# Designing a minibinder against ribosome-binding factor A

The target is ribosome-binding factor A from unclassified Elusimicrobiota.

Target sequence: MLPYKRSERIRKLLQEEISKILRDIKDPKLGFVTVTEVKISDDLSVSRVFYSVLGDEKERSDTGKVLSKATGYIRHCLSCSLELRKVPDIEFIYDDTAERAVRIYSLLDGIKDEEKTSRK

Starting binder: HEEEEEEESEEELREKEREMVRAYRRFRRAKSFEEKVEALSQFHLAFIQALRVVEEGNLIEAVRHFLLYPGTMEEMVREAREAREAEAQ

The two are predicted to dock like this:
Amino acid sequence: MLPYKRSERIRKLLQEEISKILRDIKDPKLGFVTVTEVKISDDLSVSRVFYSVLGDEKERSDTGKVLSKATGYIRHCLSCSLELRKVPDIEFIYDDTAERAVRIYSLLDGIKDEEKTSRK
Amino acid sequence: HEEEEEEESEEELREKEREMVRAYRRFRRAKSFEEKVEALSQFHLAFIQALRVVEEGNLIEAVRHFLLYPGTMEEMVREAREAREAEAQ
């Protein structure tokens, strides 16, 4: 099997398993978090787990703190549920896709309004 | 070629929208907090993926249609929390 396909399967497996683990965390400050993407290093030592949070900035901030503190617990759960020789280190990264899309759209919409009013 | 690439991006976007509809229906049918959260996570993921398709496919005007979904998801969060509270009673 090509190394590319093996890393793809591990990436998808991690996304599924981490999503399950997050749903079981009972910290009341953990918001509604969704894992949106997992990127794994070539040597499988580090996994970057992208996530988005439903809710306001406070819920986003609180969720980020909970996830940061939970990385050891999550790695432990992964080692119990997966037959990996080495469980990758976990880094949670906020996925700002929704915010970026809204910002870009608002800037473009403002440009269209300026063109309409300038006439020239 | 550019027309073909835009049509492929539009079809991918419709696929993500169908995933969102399926997740919403699952949310409506779900009775437990856990099932509602799972369906909401599926909806949220498809929403983010749809926005990525819009960005990558240069379909930026479609973003306007997606601006309503944060409100929908806020309602879904409220409903899931109500289910959790009912289970705690």

All structures and outcomes here are computed predictions, and none has been tested in the laboratory.

## Leu51 to Asn, Arg52 to Asn, Glu55 to Gln, Arg81 to Gln

On the binder's second helix, Leu51 rests against target Ala98 and Ala101, Arg52 hydrogen-bonds to target Thr36 and forms salt bridges with Glu37 and Asp95, and Glu55 pairs with target Arg100. On its third helix, Arg81 pairs with target Glu59.

The candidate ranks far worse than the starting design and cannot be placed reliably on the target. Neutral amides cannot form salt bridges, and losing these along with a hydrophobic contact is probably too costly.

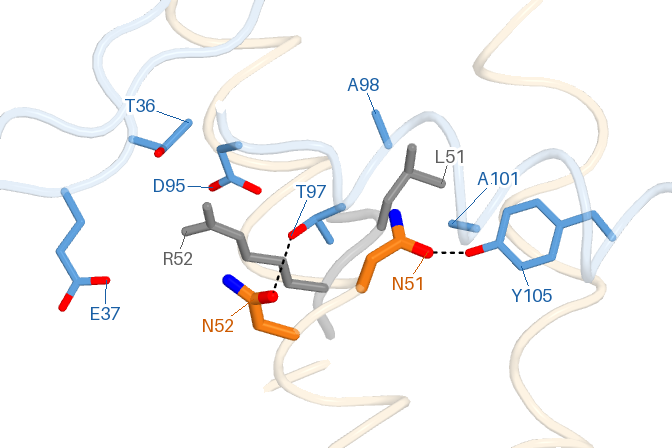
Binder Leu51 to Asn and Arg52 to Asn near target Thr36, Glu37, Asp95, Ala98 and Ala101, with old side chains gray, new ones orange and target residues blue. Only one of the repeated predictions is pictured each time, with dashes for its possible hydrogen bonds; the discussion ignores those that don't recur across predictions.

## Val37 to Leu, Phe47 to Leu, Ile48 to Leu, Glu55 to Lys

Binder Val37 contacts target Phe32, Phe47 grazes target Ala98, and Ile48 lies against target Thr36 and Thr97. Glu55 supplies the salt bridge to target Arg100.

Predicted binding is much weaker, with no dependable pose. Lys55 would face a like charge, a plausible cause, though the three new leucines may contribute.

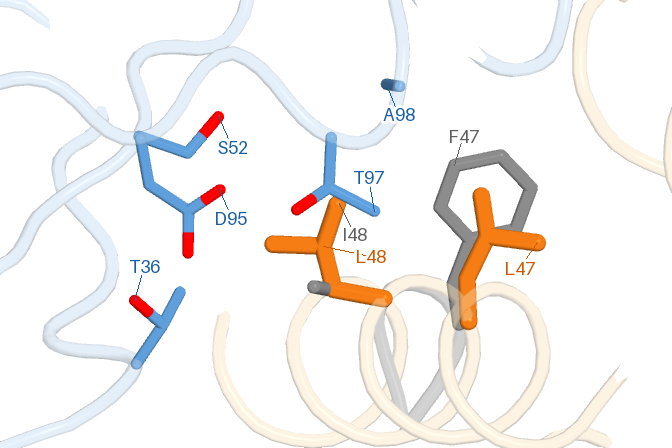
Ile48 to Leu and Phe47 to Leu beside target Thr36, Thr97 and Ala98.

## Phe33 to Ile, Ile48 to Ala, Arg52 to Glu, Leu67 to Tyr

Binder Phe33 has no lasting target contact. Ile48 covers the target's two threonines, Arg52 engages its acidic pair, and Leu67, on the third helix, meets target Val102 and Tyr105.

This candidate scores far below the starting design, and its placement is uncertain. Glu52 would probably repel target Glu37 and Asp95, while Ala48 offers less surface for packing.

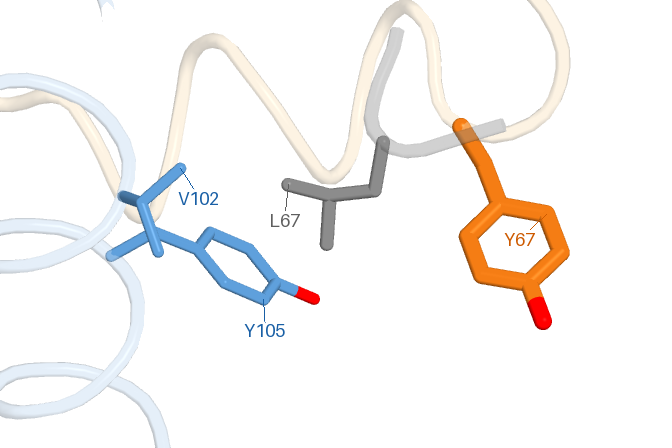
Leu67 to Tyr, overlaid on the earlier design's pose, with target Val102 and Tyr105.

## Leu51 to Arg, Leu67 to Met

Both binder leucines face a helical stretch of the target, Leu51 at Ala98 and Ala101, and Leu67 at Val102 and Tyr105.

The pair is computed to be highly unfavorable, and no clear binding arrangement emerges. A long, charged arginine seems poorly suited to two small nonpolar alanines, although methionine may share the blame.

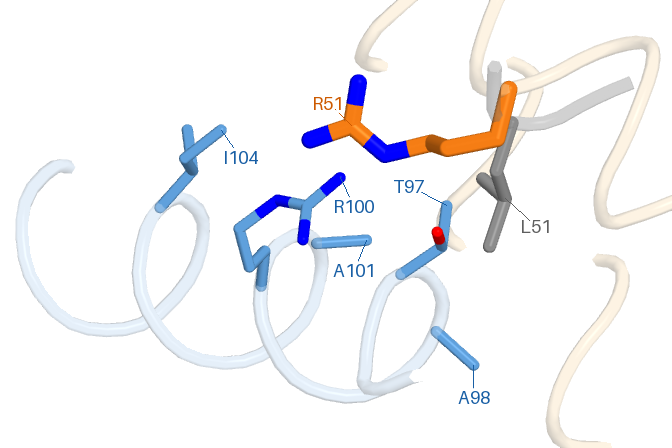
Leu51 to Arg near target Ala98, Arg100 and Ala101.

## Val77 to Phe, Ala80 to Asp

On the binder's third helix, Val77 touches the target loop residues Phe32 and Leu54. Ala80 makes no consistent contact.

The candidate ranks far worse, without a trustworthy pose. Phenylalanine may crowd this hydrophobic patch, and aspartate brings a negative charge toward both the patch and target Asp56 and Glu59.

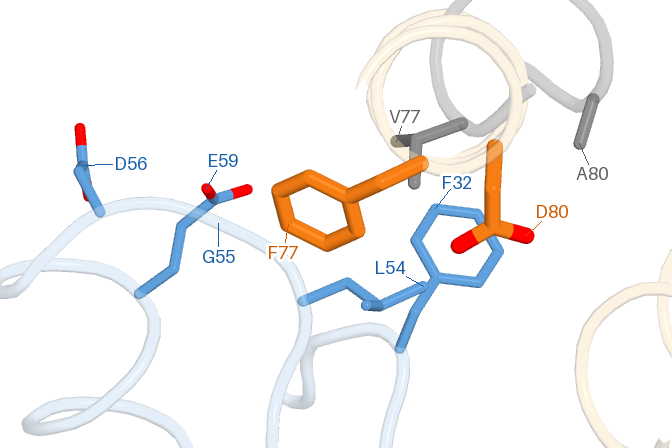
Val77 to Phe and Ala80 to Asp, overlaid on the earlier design's pose, with target Phe32, Leu54, Asp56 and Glu59.

## Leu40 to Arg, Ile48 to Leu

Binder Leu40 also sits against target Phe32 and Leu54, while Ile48 spans target Thr36 and Thr97.

Predicted binding is far weaker and the docking unresolved, so the starting design remains the best so far. Burying arginine's charge would likely be costly, and leucine's different branching may also matter.

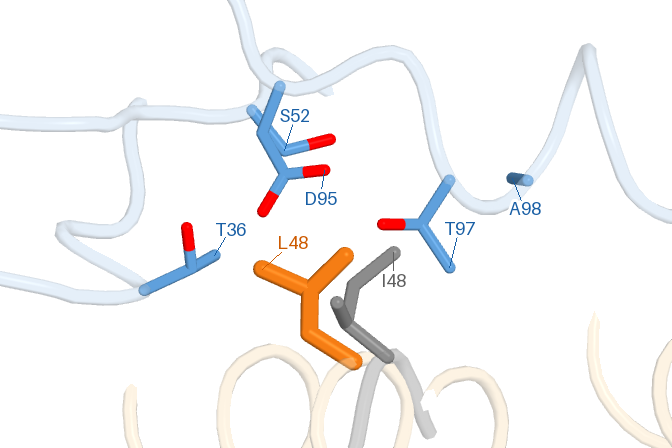
Ile48 to Leu, overlaid on the earlier design's pose, with target Thr36, Ser52 and Thr97.

## Phe33 to Tyr, Val63 to Leu

Binder Phe33 lies outside the interface, and Val63, on the third helix, contacts target Tyr105.

The modelled interface improves greatly, making this the best design so far, and both replacements carry forward. Leu63 reaches target Ile104 as well as Tyr105. Nearby, binder Leu51 gains target Thr97 and Leu67 gains target Ala101. Tyr33 still makes no regular contact, so fuller packing along the target helix is the likelier explanation, though neither replacement is tested alone.

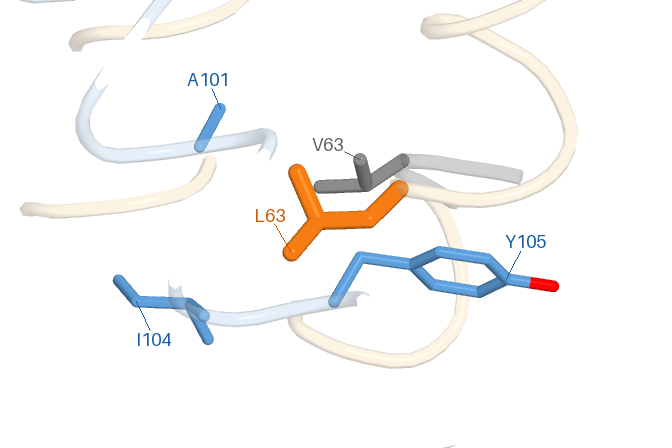
Val63 to Leu with target Ala101, Ile104 and Tyr105.

## Leu51 to Lys, Ile60 to Gln, Leu63 to Glu, Leu67 to Phe

These binder residues line the target helix. Leu51 meets its Thr97, Ala98 and Ala101; Ile60 its Ile104 and Leu108; Leu63 its Ile104 and Tyr105; and Leu67 its Ala101, Val102 and Tyr105.

The candidate scores far below the best design so far and finds no convincing position. Three polar or charged side chains probably spoil the match to this largely nonpolar face.

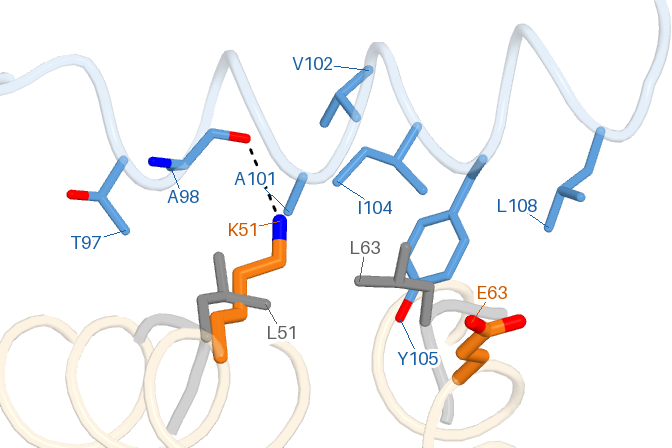
Leu51 to Lys and Leu63 to Glu along target Ala98, Ala101, Ile104 and Tyr105.

## Ser41 to Lys, Glu55 to Gln

Binder Ser41 brushes target Arg23, Phe32 and Thr34, and Glu55 pairs with target Arg100.

The modelled interface deteriorates sharply. Lys41 makes only glancing contacts, Gln55 trades the salt bridge for a hydrogen bond to the backbone of target Thr97, and binder Leu67 loses target Ala101. The missing charge pair may be responsible, as may lysine's proximity to the positive target Arg23.

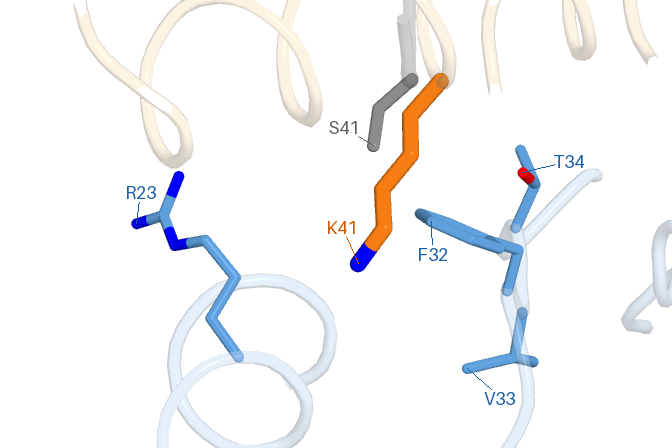
Ser41 to Lys near target Arg23, Phe32, Val33 and Thr34.

## Val37 to Trp, Gly57 to Ala

Both sit on the binder's second helix, where Val37 touches target Phe32 and Gly57 has no stable target contact.

This candidate ranks better and becomes the best design so far. Trp37 spreads across target Ser19, Arg23 and Phe32, and binder Glu38 gains a salt bridge with Arg23. Binder Leu40 and Leu51 lose target Leu54 and Thr97, respectively. The broad ring may outweigh those losses, or Ala57, still outside the interface, may steady its helix.

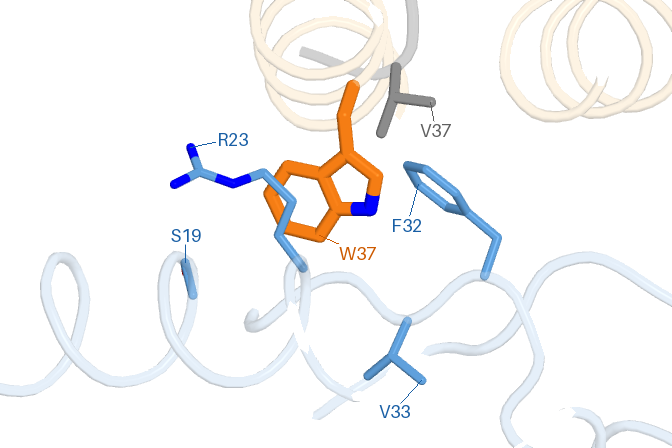
Val37 to Trp with target Ser19, Arg23 and Phe32.

## Leu51 to Phe, Arg52 to Lys

Binder Leu51 contacts target Ala98 and Ala101, and Arg52 bridges target Glu37 and Asp95.

These replacements are computed to be strongly unfavorable. Phe51 touches target Thr97 and Ala101 but not Ala98. Lys52 leans on Thr97 and keeps only the Asp95 salt bridge. Binder Glu38 and Leu40 gain packing, but Arg64 and Leu67 lose some against the target helix. Arginine's forked tip probably serves two acids better than lysine's single amine, and the ring may displace neighboring contacts.

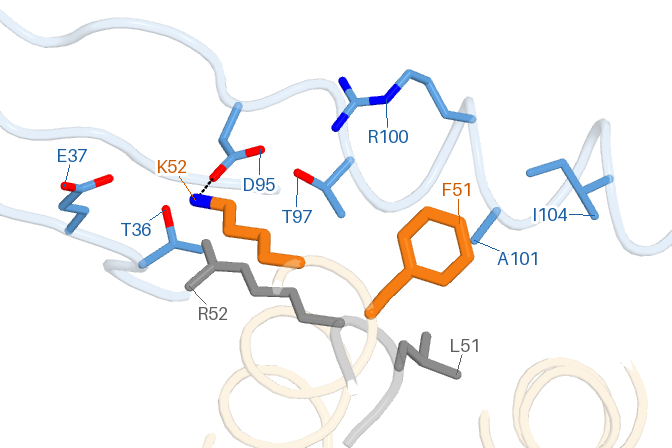
Arg52 to Lys and Leu51 to Phe with target Glu37, Asp95, Thr97 and Ala101.

## Trp37 to Val, Glu38 to Gln, His44 to Gln, His65 to Val

Binder Trp37 and Glu38 both engage target Arg23, while His65 has no regular target partner. His44 hydrogen-bonds to Thr34 and Ser52 on the target's strands and presses against Leu54.

The candidate ranks far worse, and its pose is unreliable. Valine at 37 is tolerated in earlier designs, so suspicion falls more on Gln44, which lacks histidine's flat ring, though nothing isolates it.

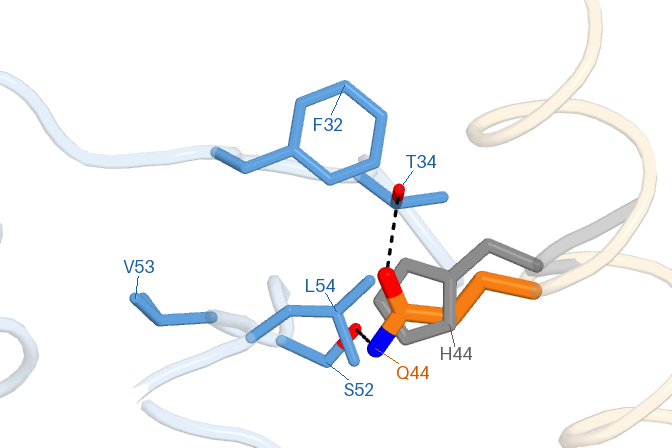
His44 to Gln beside target Thr34, Ser52 and Leu54.

## Trp37 to Gln, Leu40 to Ile, His44 to Tyr, Ile48 to His

All four run along the binder's second helix. Trp37 and Leu40 share target Phe32, His44 bonds to target Thr34 and Ser52, and Ile48 touches target Thr36, Ser52 and Thr97.

Predicted binding is much weaker, with no settled orientation. Tyrosine may be too long to reproduce histidine's hydrogen bonds, and His48 puts a polar ring where a compact hydrophobe sat.

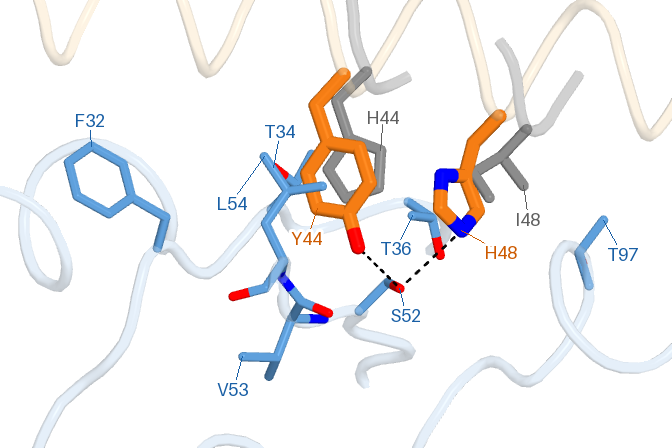
His44 to Tyr and Ile48 to His near target Thr34, Thr36, Ser52 and Thr97.

## Trp37 to Ser, Glu38 to Lys, Ser41 to Thr, Ala80 to Leu

Binder Trp37 covers target Ser19, Arg23 and Phe32, and Glu38 pairs with that arginine. Ser41 skims target Phe32 and Thr34, while Ala80 stays clear of the target.

The candidate scores above the best design so far and takes its place. Ser37 and Thr41 touch only lightly, and Lys38 lies against target Arg23 with no salt bridge. Leu80 takes over from binder Val77 against target Phe32, and binder Leu40 regains target Leu54. This rearranged hydrophobic packing may explain the gain, and the tryptophan and its neighboring salt bridge appear dispensable.

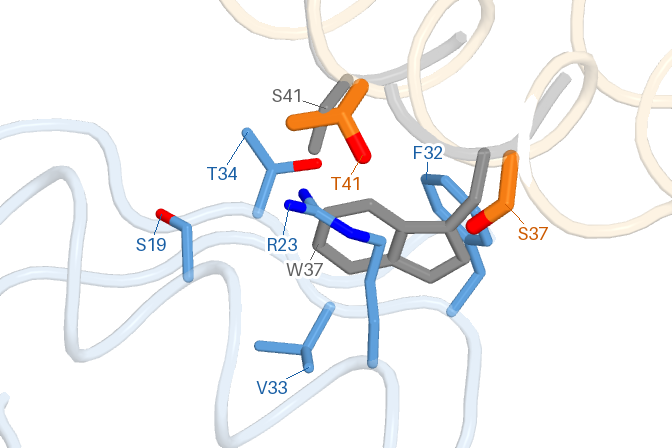
Trp37 to Ser and Ser41 to Thr with target Ser19, Arg23, Phe32 and Thr34.

## Leu40 to His, Phe47 to Tyr, Leu63 to Lys, Arg64 to Ile

Binder Leu40 contacts target Phe32 and Leu54, Phe47 grazes target Ala98, and Leu63 meets target Ile104. Arg64 rests on and hydrogen-bonds to target Tyr105, close to the like-charged Lys112.

The set is computed to be very unfavorable and yields no credible pose. Any relief from repulsion is probably outweighed by the lost hydrogen bond and by polar groups at two hydrophobic sites.

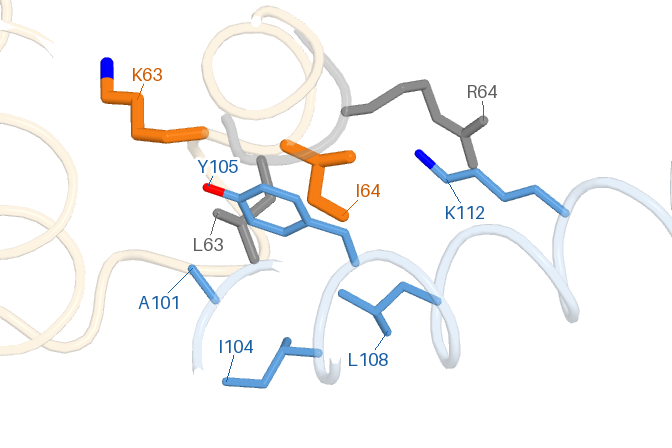
Arg64 to Ile and Leu63 to Lys near target Ile104, Tyr105 and Lys112.

## Lys38 to Tyr, Ile48 to Trp

Binder Lys38 lies along target Arg23, and Ile48 sits among target Thr36, Ser52 and Thr97.

The modelled interface deteriorates markedly. Trp48 keeps those neighbors, adds target Asp95, Asp96 and Ala98, and hydrogen-bonds to Ser52, while binder Leu63 gains target Ala101. However, Tyr38 hardly reaches target Arg23, and binder Arg52 loses its hydrogen bond to target Thr36. The bulky ring may disturb this polar network despite touching more of the target.

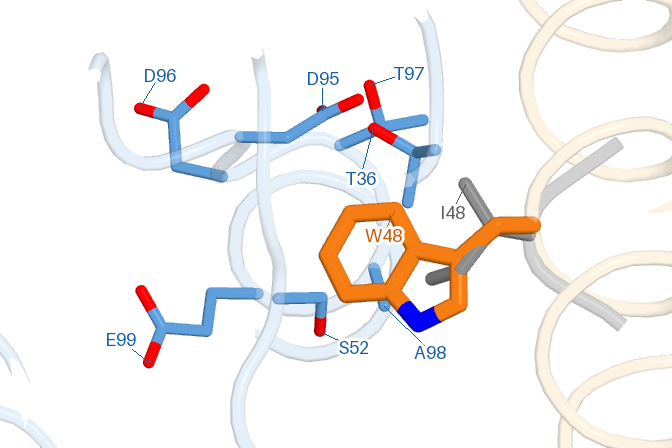
Ile48 to Trp among target Thr36, Ser52, Asp95, Asp96, Thr97 and Ala98.

## Lys38 to Arg, Leu45 to Tyr, Leu63 to Met, Leu80 to Asn

In the binder, Lys38 contacts target Arg23, Leu45 target Thr36, Leu63 target Ile104, and Leu80 target Phe32.

This candidate ranks far worse. Arg38 and Tyr45 keep the same partners, Met63 adds target Ala101 and Tyr105, and binder Thr41, Gln49 and Arg52 gain contacts on the target's strands. Asn80 only brushes target Phe32. That lost hydrophobic contact may matter, but the contacts do not readily explain so large a drop.

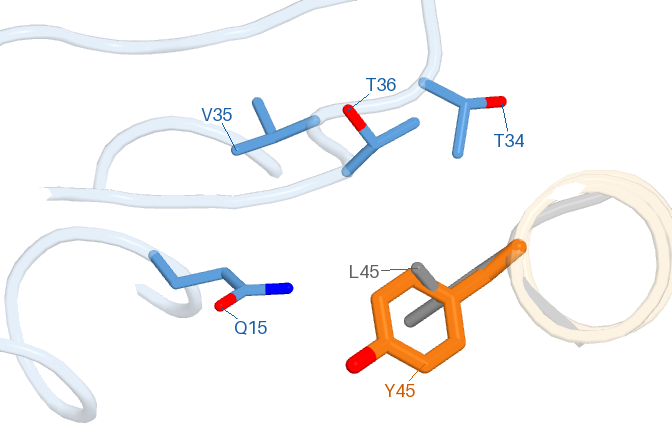
Leu45 to Tyr with target Gln15, Thr34, Val35 and Thr36.

## The resulting design

The best design overall carries Phe33 to Tyr, Val37 to Ser, Glu38 to Lys, Ser41 to Thr, Gly57 to Ala, Val63 to Leu and Ala80 to Leu. It ranks far better than the start, and its interface is predicted with confidence.

Final binder: HEEEEEEESEEELREKEREMVRAYRRFRRAKSYEEKSKALTQFHLAFIQALRVVEEANLIEALRHFLLYPGTMEEMVRELREAREAEAQ

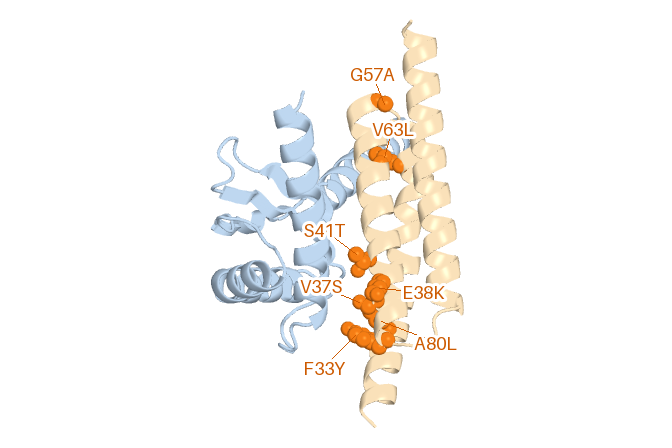
The whole final complex, with the target pale blue, the binder pale orange and side chains that differ from the start as orange spheres.

## What this target wants from a binder

The predictions favor aliphatic side chains on two nonpolar surfaces. Binder Leu51, Leu63 and Leu67 follow the target helix from Thr97 to Tyr105, while binder Leu40, Met73, Val77 and Leu80 cover target Phe32 and Leu54. Over the target's strands, they favor binder His44 for hydrogen bonds to Thr34 and Ser52, with compact Leu45 and Ile48 against Thr36.

Among polar contacts, they favor binder Arg52 opposite target Glu37 and Asp95, Glu55 opposite target Arg100, Arg81 opposite target Glu59, and Arg64 against target Tyr105. Binder positions 37 and 38 seem more permissive, accepting quite different sizes and charges, respectively.

The predictions argue against polar groups on the hydrophobic patches, neutralized or reversed charges at binder positions 52 and 55, and aromatic rings at 48, 51, 67 or 77. Because every candidate combines replacements, these preferences are inferences from the overall pattern.